# Reading a nanobody interface on a rhodanese-like domain

A proline sits at the centre of this site, on a target loop, and three binder side chains rest against it at the outset. Proline is greasy and rigid and has no side-chain hydrogen bond to offer, so a binder has to meet it mainly with shape and nonpolar surface.

The target is a rhodanese-like domain-containing protein from Bacillales. The binder is a nanobody, a single antibody domain that reaches its target largely through three loops, CDR1, CDR2 and CDR3. Structures and outcomes alike are computed; no experiment stands behind them.

Target sequence: MEHQPLSVDNLVQKTKDKAPLVLLDVRDAEKFRTGSLQLDGVPLLHLPYAAMQEKNGLSELIANLPPEAQIVTVCTSGNKAEKAAALLREQGLTALSLNGGLTAWRKQNGEK

Starting nanobody: EVQLVESGGGLVQAGGSLRLSCVASGITFNNGYMAWYRQPPGNERDWVATILLSSINYADSVKGRFTVSRDNAKNTLYLQMNSLEPEDTATYYCWDYNRKIWGQGTLVTVSS

Predicted structure:
């Protein structure tokens, strides 16, 4: 129904669900190299938003992702991640962005 | 039929190393969603590591000691286990999330 961004609390709750979850960091390579969010048992993929916009930029992901997978897009503050989630939904994938991005995650989870 | 068969388990002294293999038959590997799990005696299966595309994630308890690799030409997923501890004693399973199949398991026993 709604494609509202996930809160940090809702993301944590989704790690307890049965559906396979995938994190997709859409920041440029420089920012990704400084670190990203980690969740036990959840793959973390990196695909810069600019690369997603290229022709066939999503083809490898689509070919290898289980059809029931839920993708959570992540960036620093959430805006680019929401644009990325929309692109993924246009391809028929289940995708939501993390509201507030890594900034919100780190405030709530700190050292974790 | 599609099968996953683990091998490489056995008895090893603490501090030692083992390499586990998970060989697929009846399919050709791609860069899909696979994982290693382990089940300690009398306990539930615990997540060890996940691979999807080129992204590999590890449980904190094995990070720095275990390494996952995948050789699609050989249809084989590997788990290199170094600096083994008695707490690593378990039956190790590979899991193919795209096809929803488990391997049969291979027993690793780490003695002190």
């Amino acid at each position: 129904m709604e494609h509202q961004p996930l809160s940090v609390d809702n993301l944590v709750q989704k790690t307890k669900d049965k559906a396979p979850l995938v994190l997709l960091d859409v920041r440029d390579a420089e920012k990704f190299r400084t670190g990203s969010l980690q969740l036990d048992g959840v793959p973390l993929l990196h695909l810069p938003y600019a690369a997603m916009q290229e022709k066939n930029g999503l083809s490898e992901l689509i070919a290898n992702l289980p059809p029931e997978a839920q993708i959570v897009t992540v960036c620093t503050s959430g805006n680019k991640a929401e644009k990325a989630a929309a692109l993924l939904r246009e391809q028929g994938l289940t995708a939501l962005s993390l509201n507030g991005g890594l900034t919100a995650w780190r405030k709530q989870n700190g050292e974790k | 039929e599609v099968q996953l068969v683990e091998s490489g388990g056995g008895l090893v002294q603490a501090g030692g190393s083992l390499r586990l293999s998970c060989v697929a038959s009846g399919i050709t590997f791609n860069n899909g969603y696979m994982a290693w799990y382990r089940q300690p005696p009398g306990n539930e299966r615990d997540w060890v590591a996940t691979i999807l595309l080129s992204s590999i994630n590890y449980a904190d308890s094995v990070k720095g000691r275990f390494t996952v690799s995948r050789d699609n030409a050989k249809n084989t997923l590997y788990l290199q286990m170094n600096s083994l501890e008695p707490e690593d004693t378990a039956t190790y399973y590979c899991w193919d999330y795209n096809r929803k199949i488990w391997g049969q398991g291979t027993l690793v026993t780490v003695s002190s």

Numbering runs sequentially along each chain, so it differs from standard antibody schemes.

The central proline is the target's P43. Around it lie P20, L21, V22, L44, L45, L65 and P66, a mostly greasy surface. Polar and charged residues ring it: Q38, D40, E60, N64 and E68. In the starting model, the binder's Y33 (CDR1), T50 and L52 (both CDR2) touch P43. L53 reaches L45 and the helix carrying E60 and N64, while K100 in CDR3 forms a salt bridge with E68.

Each trial changes the working design, and its swaps are kept only if the complex is predicted to improve.

## CDR1 and CDR2 across the greasy surface

Trial 1: What does G32H/L52G/L53M do to the two CDR2 leucines and their CDR1 neighbour?

G32 only grazes the target's N64. L52 lies against V22, P43 and L45, and L53 against L45, E60, L61 and N64.

Result: The trio is predicted to destabilize the complex by a large margin, and the working design stays as it was. The model gives no dependable placement, so new contacts cannot be read. Glycine has no side chain to replace L52's greasy contacts, which probably contributes, but the three swaps are not separated.

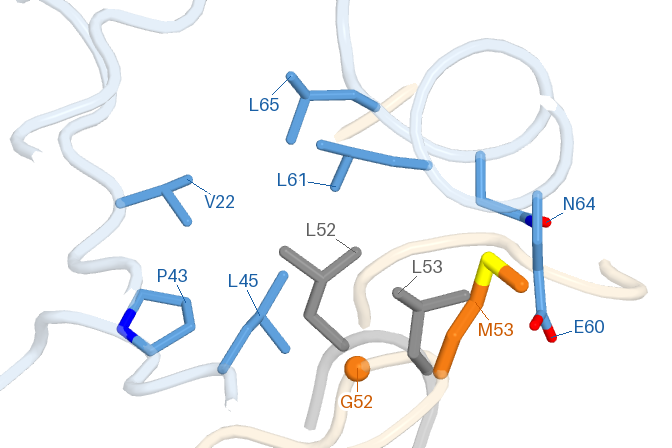
Close-up of L53M and L52G, with the old side chains in gray, the new ones in orange and target residues including V22, P43, L45, E60 and N64 in blue; the variant is laid onto the earlier design's pose. Dashes in these pictures mark polar contacts in a single prediction; the discussion ignores those that don't recur across predictions.

Trial 2: Can F29I/R99H matter when neither residue reaches the target?

F29 in CDR1 and R99 in CDR3 have no lasting contact with it.

Result: The pair is predicted to stabilize the complex, a plain gain, and both swaps are carried forward. Yet I29 and H99 still have no lasting contact, and N30 loses its hydrogen bond to N64. The listed contacts do not explain the improvement.

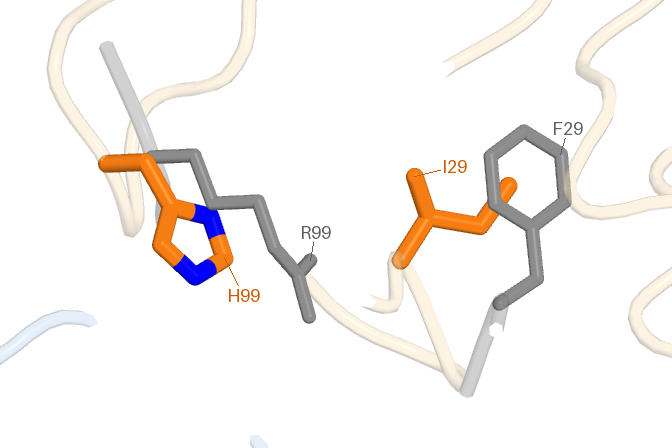
Close-up of F29I and R99H, with no target residue close enough to be drawn.

Trial 3: How does the interface respond to Y33F/I56L/N98F?

Y33 now rests on P20, V22, P43 and P66 and hydrogen-bonds to the backbone of L21. In CDR3, N98 hydrogen-bonds to the backbone of N64 and touches P66. I56, in CDR2, has no lasting target contact.

Result: The modelled interaction gets much weaker, so the working design is unchanged. No trustworthy pose emerges. One likely cost is at position 98, where phenylalanine's side chain cannot replace asparagine's hydrogen bond, though the swaps came together.

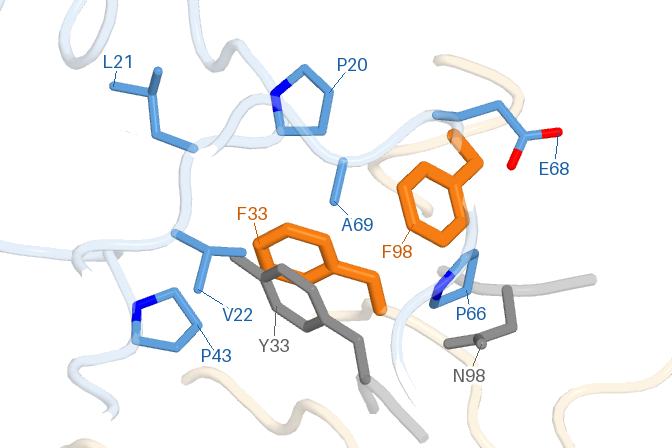
Close-up of Y33F and N98F beside target residues including P20, L21, V22, P43 and P66.

Trial 4: What follows from G32N/S55K, which adds a polar side chain in CDR1 and a positive charge in CDR2?

G32 makes only marginal contact with N64. The side chain of S55 hydrogen-bonds to the backbone of L44.

Result: The complex is predicted to be neither stabilized nor destabilized to any real degree, and the working design stays. The binder settles in a different pose: N32 now hydrogen-bonds to the backbone of L44, while K55 does so to the backbone of A63 and rests on P66. New polar contacts may offset the lost one, but the shifted pose makes this a poor test of either position.

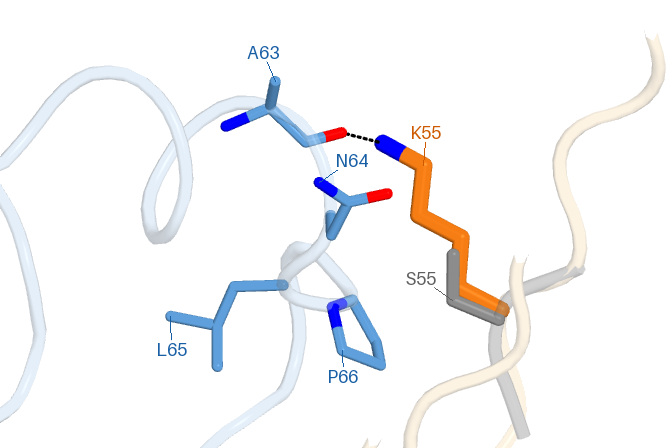
Close-up of S55K with target residues A63, N64, L65 and P66, the old binder laid onto the new pose.

## CDR1 against the prolines

Trial 5: Does G32D/Y33H suit the surface under CDR1?

G32 grazes N64. Y33 covers P20, V22, P43 and P66, with its hydrogen bond to the backbone of L21.

Result: A large loss is predicted: the pair destabilizes the complex and is not kept. The new contacts cannot be judged, because the pose is unreliable. Histidine is smaller and more polar than tyrosine, so it probably covers the prolines less well, but G32D may share the cost.

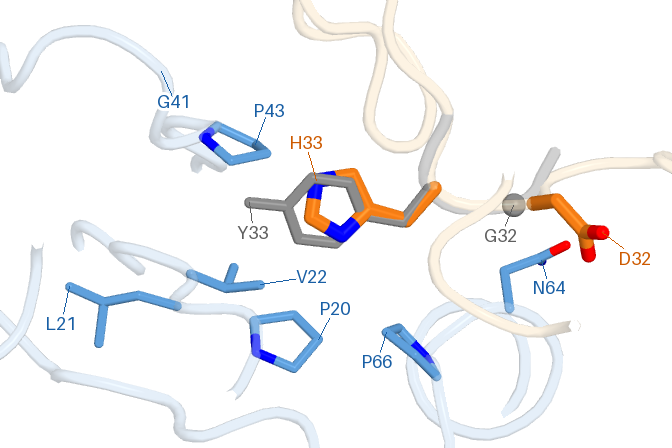
Close-up of Y33H and G32D near target residues including P20, V22, P43, N64 and P66, the variant laid onto the earlier design's pose.

Trial 6: What changes with G32A/Y97Q, one swap in CDR1 and one in CDR3?

G32 has its slight contact with N64, while Y97 lies against P20 and P66.

Result: The modelled interaction becomes far weaker, and neither swap is kept. A32 has no lasting contact, and Q97 merely brushes P20 and E68. N98 loses its hydrogen bond to the backbone of N64, even as N31 gains contact with N64 and N57 with P43. Glutamine lacks tyrosine's aromatic ring, a likely reason for the thinner contact with the prolines.

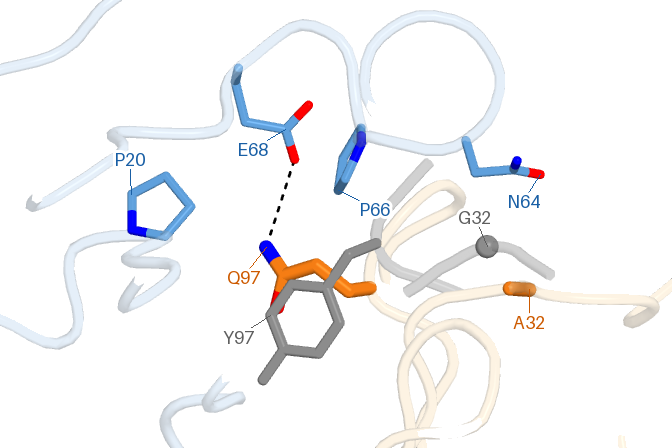
Close-up of Y97Q and G32A with target residues P20, N64, P66 and E68.

Trial 7: How does N31D/Y33A compare with the working design?

N31 uses its backbone, not its side chain, to hydrogen-bond to N64. Y33 still spans P20, V22, P43 and P66 and bonds to the backbone of L21.

Result: The pair is predicted to destabilize the complex severely, leaving the working design in place. Its placement is too uncertain to describe contacts. Alanine is probably too small to replace tyrosine's broad surface, although N31D is not tested alone.

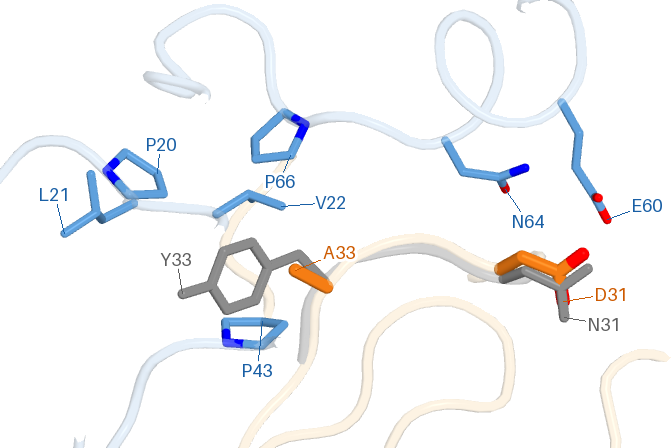
Close-up of Y33A and N31D near target residues including P20, V22, P43, E60 and N64, the variant laid onto the earlier design's pose.

Trial 8: What if N30G/Y33W trims one CDR1 residue and enlarges another?

N30 now only skims N64. Y33 has the same four side-chain neighbours and the hydrogen bond to the backbone of L21.

Result: The modelled interaction gets plainly stronger, and both swaps join the working design. W33 rests on P20, L21, V22, P43 and P66, and L52 gains L65. G30 has no lasting contact, the bond to L21 disappears, and N98 no longer touches P66. Tryptophan's larger aromatic surface likely makes up for the lost hydrogen bond, though N30G came with it.

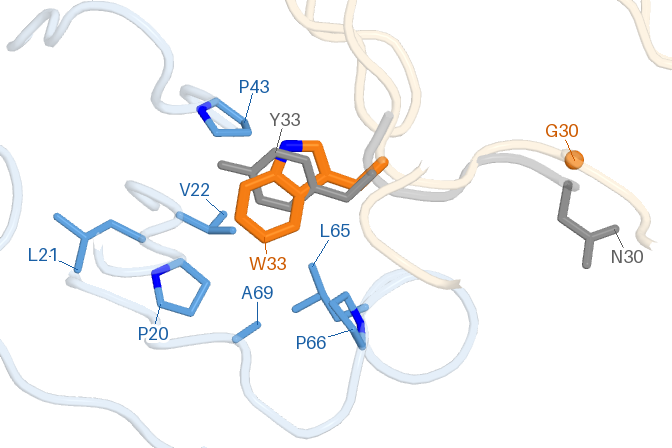
Close-up of Y33W and N30G beside target residues including P20, L21, V22, P43 and P66.

## CDR2 and its neighbours around P43 and L45

Trial 9: Is L52I/N57E a good match for this part of the target?

L52 touches V22, P43, L45 and L65. The side chain of N57 hydrogen-bonds to the backbone of V42.

Result: The complex is predicted to be destabilized, a plain loss, so neither swap is carried forward. I52 keeps P43, L45 and L65 but loses V22. E57 only grazes V42, P43 and L44, while the backbone of G32 gains a hydrogen bond to N64. The missing V22 contact and N57 bond probably outweigh that gain.

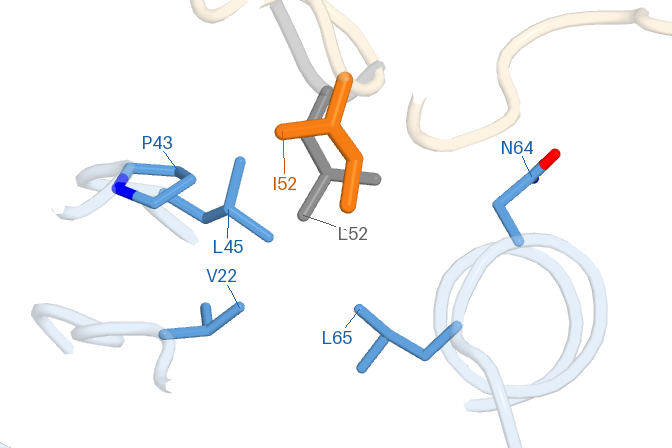
Close-up of L52I with target residues V22, P43, L45, N64 and L65.

Trial 10: What does Y97D/N98Q do at the CDR3 edge?

Y97 now has only slight contact with G41, P66 and E68. N98 hydrogen-bonds to the backbone of N64.

Result: The modelled interaction weakens clearly, and the working design stands. D97 lies near E68, and Q98 barely meets N64. S55 gains contact with L45; N57 touches L44 and moves its hydrogen bond from the backbone of V42 to that of L44. W33 loses L21, and L52 loses L65. Repulsion between the negative D97 and E68 is a likely cost, with the lost N98 bond a possible second.

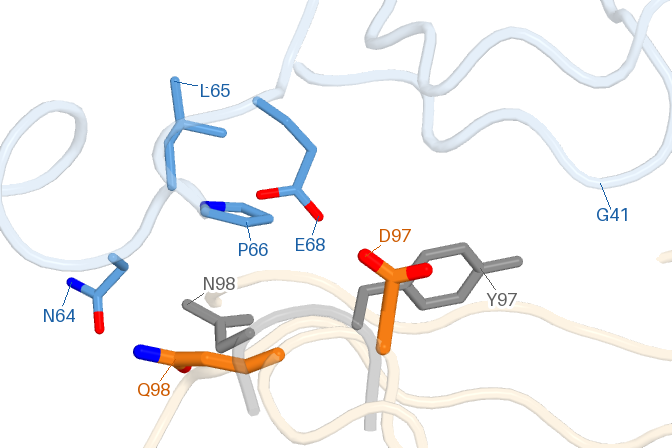
Close-up of Y97D and N98Q with target residues G41, N64, L65, P66 and E68.

Trial 11: How well does the site take L53P/N98Y?

L53 lies against L45, E60 and N64, while N98 holds the backbone of N64.

Result: The pair is predicted to destabilize the complex by a wide margin and is set aside. The model does not settle on a clear arrangement. Proline is smaller than leucine and may fill its place poorly, but N98Y could be equally costly.

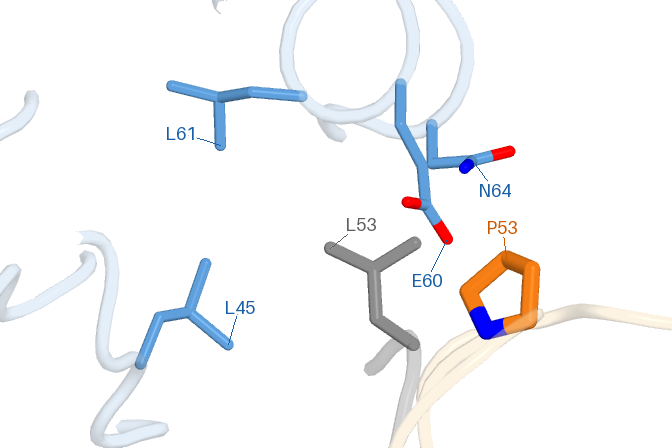
Close-up of L53P with target residues L45, E60, L61 and N64.

Trial 12: What happens when T50Q/L52D brings polarity and charge to CDR2?

T50 rests on P43. L52 reaches V22, P43, L45 and L65.

Result: The modelled interaction is much weaker, and the working design does not change. No new contacts can be assigned with confidence. A negative aspartate is probably a poor replacement for leucine among these greasy residues; the part played by T50Q is unknown.

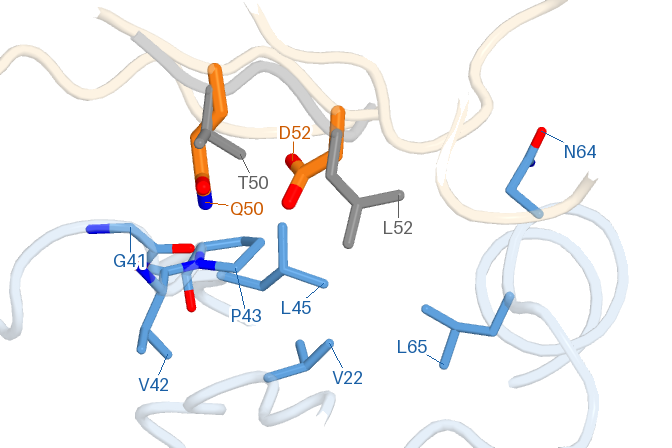
Close-up of L52D and T50Q near target residues including V22, V42, P43, L45 and L65, the variant laid onto the earlier design's pose.

Trial 13: Does G32F/S55T improve on a glycine and a small serine?

G32 only grazes N64. S55 hydrogen-bonds to the backbone of L44.

Result: A heavy loss is predicted in the stability of the complex, and the pair is dropped. F32 rests on N64 and T55 on L45, but the bond from position 55 is gone. N57 now bonds to the backbone of L44 instead of V42, L53 loses L45, and the binder's D60 comes near the target's D40, a like charge. The added bulk may disturb the fit, though the swaps are not separated.

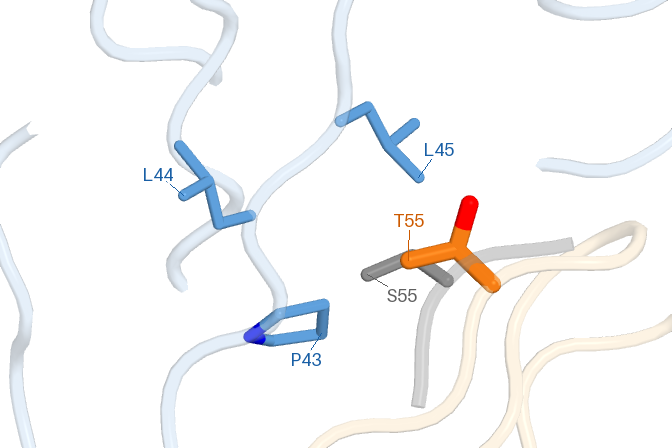
Close-up of S55T with target residues P43, L44 and L45.

## CDR3 near P20 and E68, with its CDR1 and CDR2 neighbours

Trial 14: Can N31V/Y97K make better use of the surface?

N31 grazes E60 and N64; Y97 does the same with G41, P66 and E68.

Result: The pair is predicted to destabilize the complex strongly, so the working design remains. Yet V31 now rests on N64, K97 on P20, and N98 regains P66. These added contacts do not explain the loss.

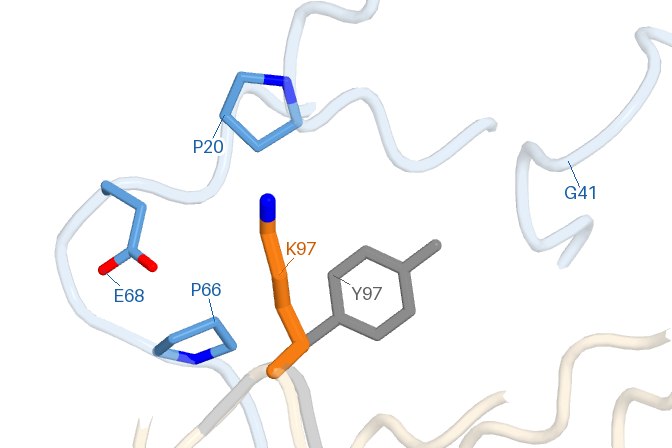
Close-up of Y97K with target residues P20, G41, P66 and E68.

Trial 15: What does T50V/Y97W/K100H do across CDR2 and CDR3?

T50 rests on P43, Y97 makes slight contact with G41, P66 and E68, and K100 holds E68 through a salt bridge.

Result: The complex is predicted to be stabilized, a plain gain, and all three swaps are carried forward. V50 keeps P43, W97 lies against P20, and H100 hydrogen-bonds to E68 in place of the salt bridge. W33 gains A69, K63 gains a hydrogen bond to Q38, and N57's bond moves from the backbone of V42 to that of L44. Tryptophan's broad aromatic surface likely suits P20, but no single swap can claim the gain.

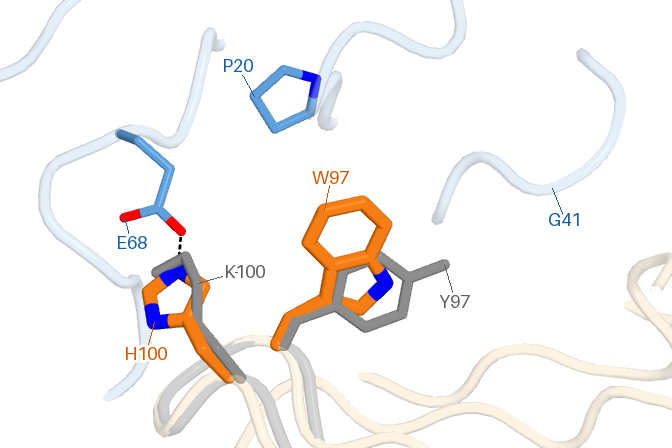
Close-up of Y97W and K100H with target residues P20, G41 and E68.

Trial 16: How does G32T/W33L/N57Y fare?

G32 grazes N64. W33 covers P20, L21, V22, P43, P66 and A69, and N57 hydrogen-bonds to the backbone of L44.

Result: The modelled interaction gets far weaker, and none of the swaps is kept. The pose is too doubtful to read. Leucine is smaller than tryptophan and not aromatic, so it probably covers less of this patch, but the other two swaps may also matter.

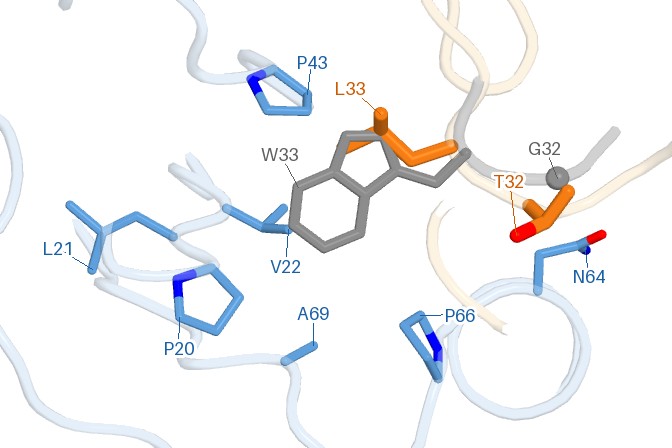
Close-up of W33L and G32T near target residues including P20, V22, P43, P66 and A69, the variant laid onto the earlier design's pose.

Trial 17: Do the larger or longer side chains of L52F/L53M/N98K help?

L52 rests on V22, P43, L45 and L65; L53 on L45, E60 and N64. N98 bonds to the backbone of N64.

Result: The trio is predicted to destabilize the complex by a large margin, and the working design holds. F52 keeps its neighbours and adds N64, M53 adds L61, and K98 bonds to the backbone of A63 instead of N64. V50 gains G41 and S55 gains P43. N57's bond returns to the backbone of V42, W33 loses A69, and K63 loses Q38. The extra bulk of phenylalanine may upset the surrounding fit, but the contacts alone do not settle it.

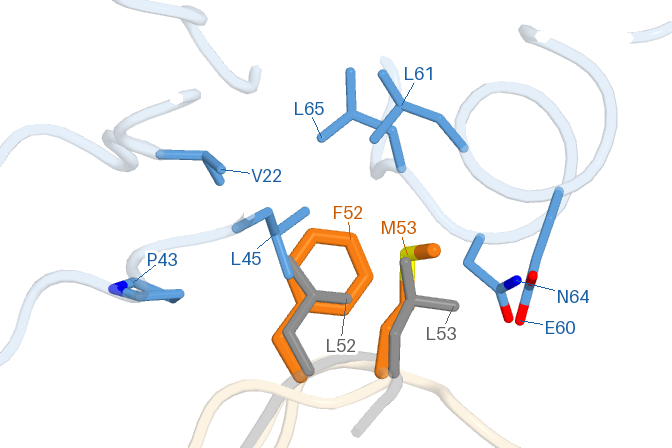
Close-up of L52F and L53M with target residues including V22, P43, L45, E60 and N64.

## The whole interface

The overall best is the working design after trial 15, which carries F29I/N30G/Y33W/T50V/Y97W/R99H/K100H. Its complex is predicted to be far more stable than the starting one.

Final nanobody: EVQLVESGGGLVQAGGSLRLSCVASGITIGNGWMAWYRQPPGNERDWVAVILLSSINYADSVKGRFTVSRDNAKNTLYLQMNSLEPEDTATYYCWDWNHHIWGQGTLVTVSS

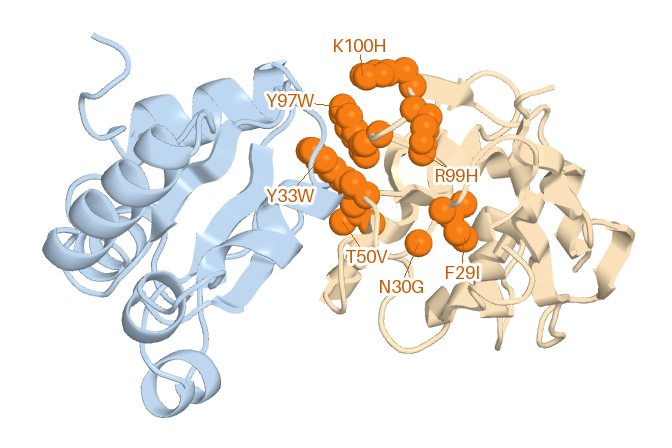
The whole final complex, with the target in pale blue, the binder in pale orange and the side chains that differ from the start as orange spheres.

## What this target wants from a binder

The predictions favor a broad aromatic side chain at position 33, over P20, V22, P43 and P66. Tryptophan appears in a gain, while phenylalanine, histidine, alanine and leucine all appear in large losses, always with other swaps. Position 97 also favors tryptophan, against P20; glutamine, aspartate and lysine fare worse there, and a negative charge near E68 looks especially unwise.

In CDR2, leucine remains the best choice seen at 52 and 53, facing V22, P43, L45 and the E60/N64 helix. Greasiness alone is not enough: isoleucine or phenylalanine at 52 and methionine at 53 occur only in losing combinations. A small nonpolar valine at 50 suits P43.

Precise polar contacts matter around that greasy centre. Asparagine at 98 is worth keeping for the backbone of N64, since all four replacements tried come with losses. Asparagine at 57 and serine at 55 reach backbone on the V42–L44 stretch, although lysine at 55 is tolerated in a shifted pose. At 100, histidine or lysine can engage E68.

Glycine at 32 is the cautious choice: no replacement there comes with a gain. The benefit of F29I/R99H remains unexplained, a reminder that residues away from the target can matter too. Above all, the predictions favor preserving the whole fit over simply adding contacts.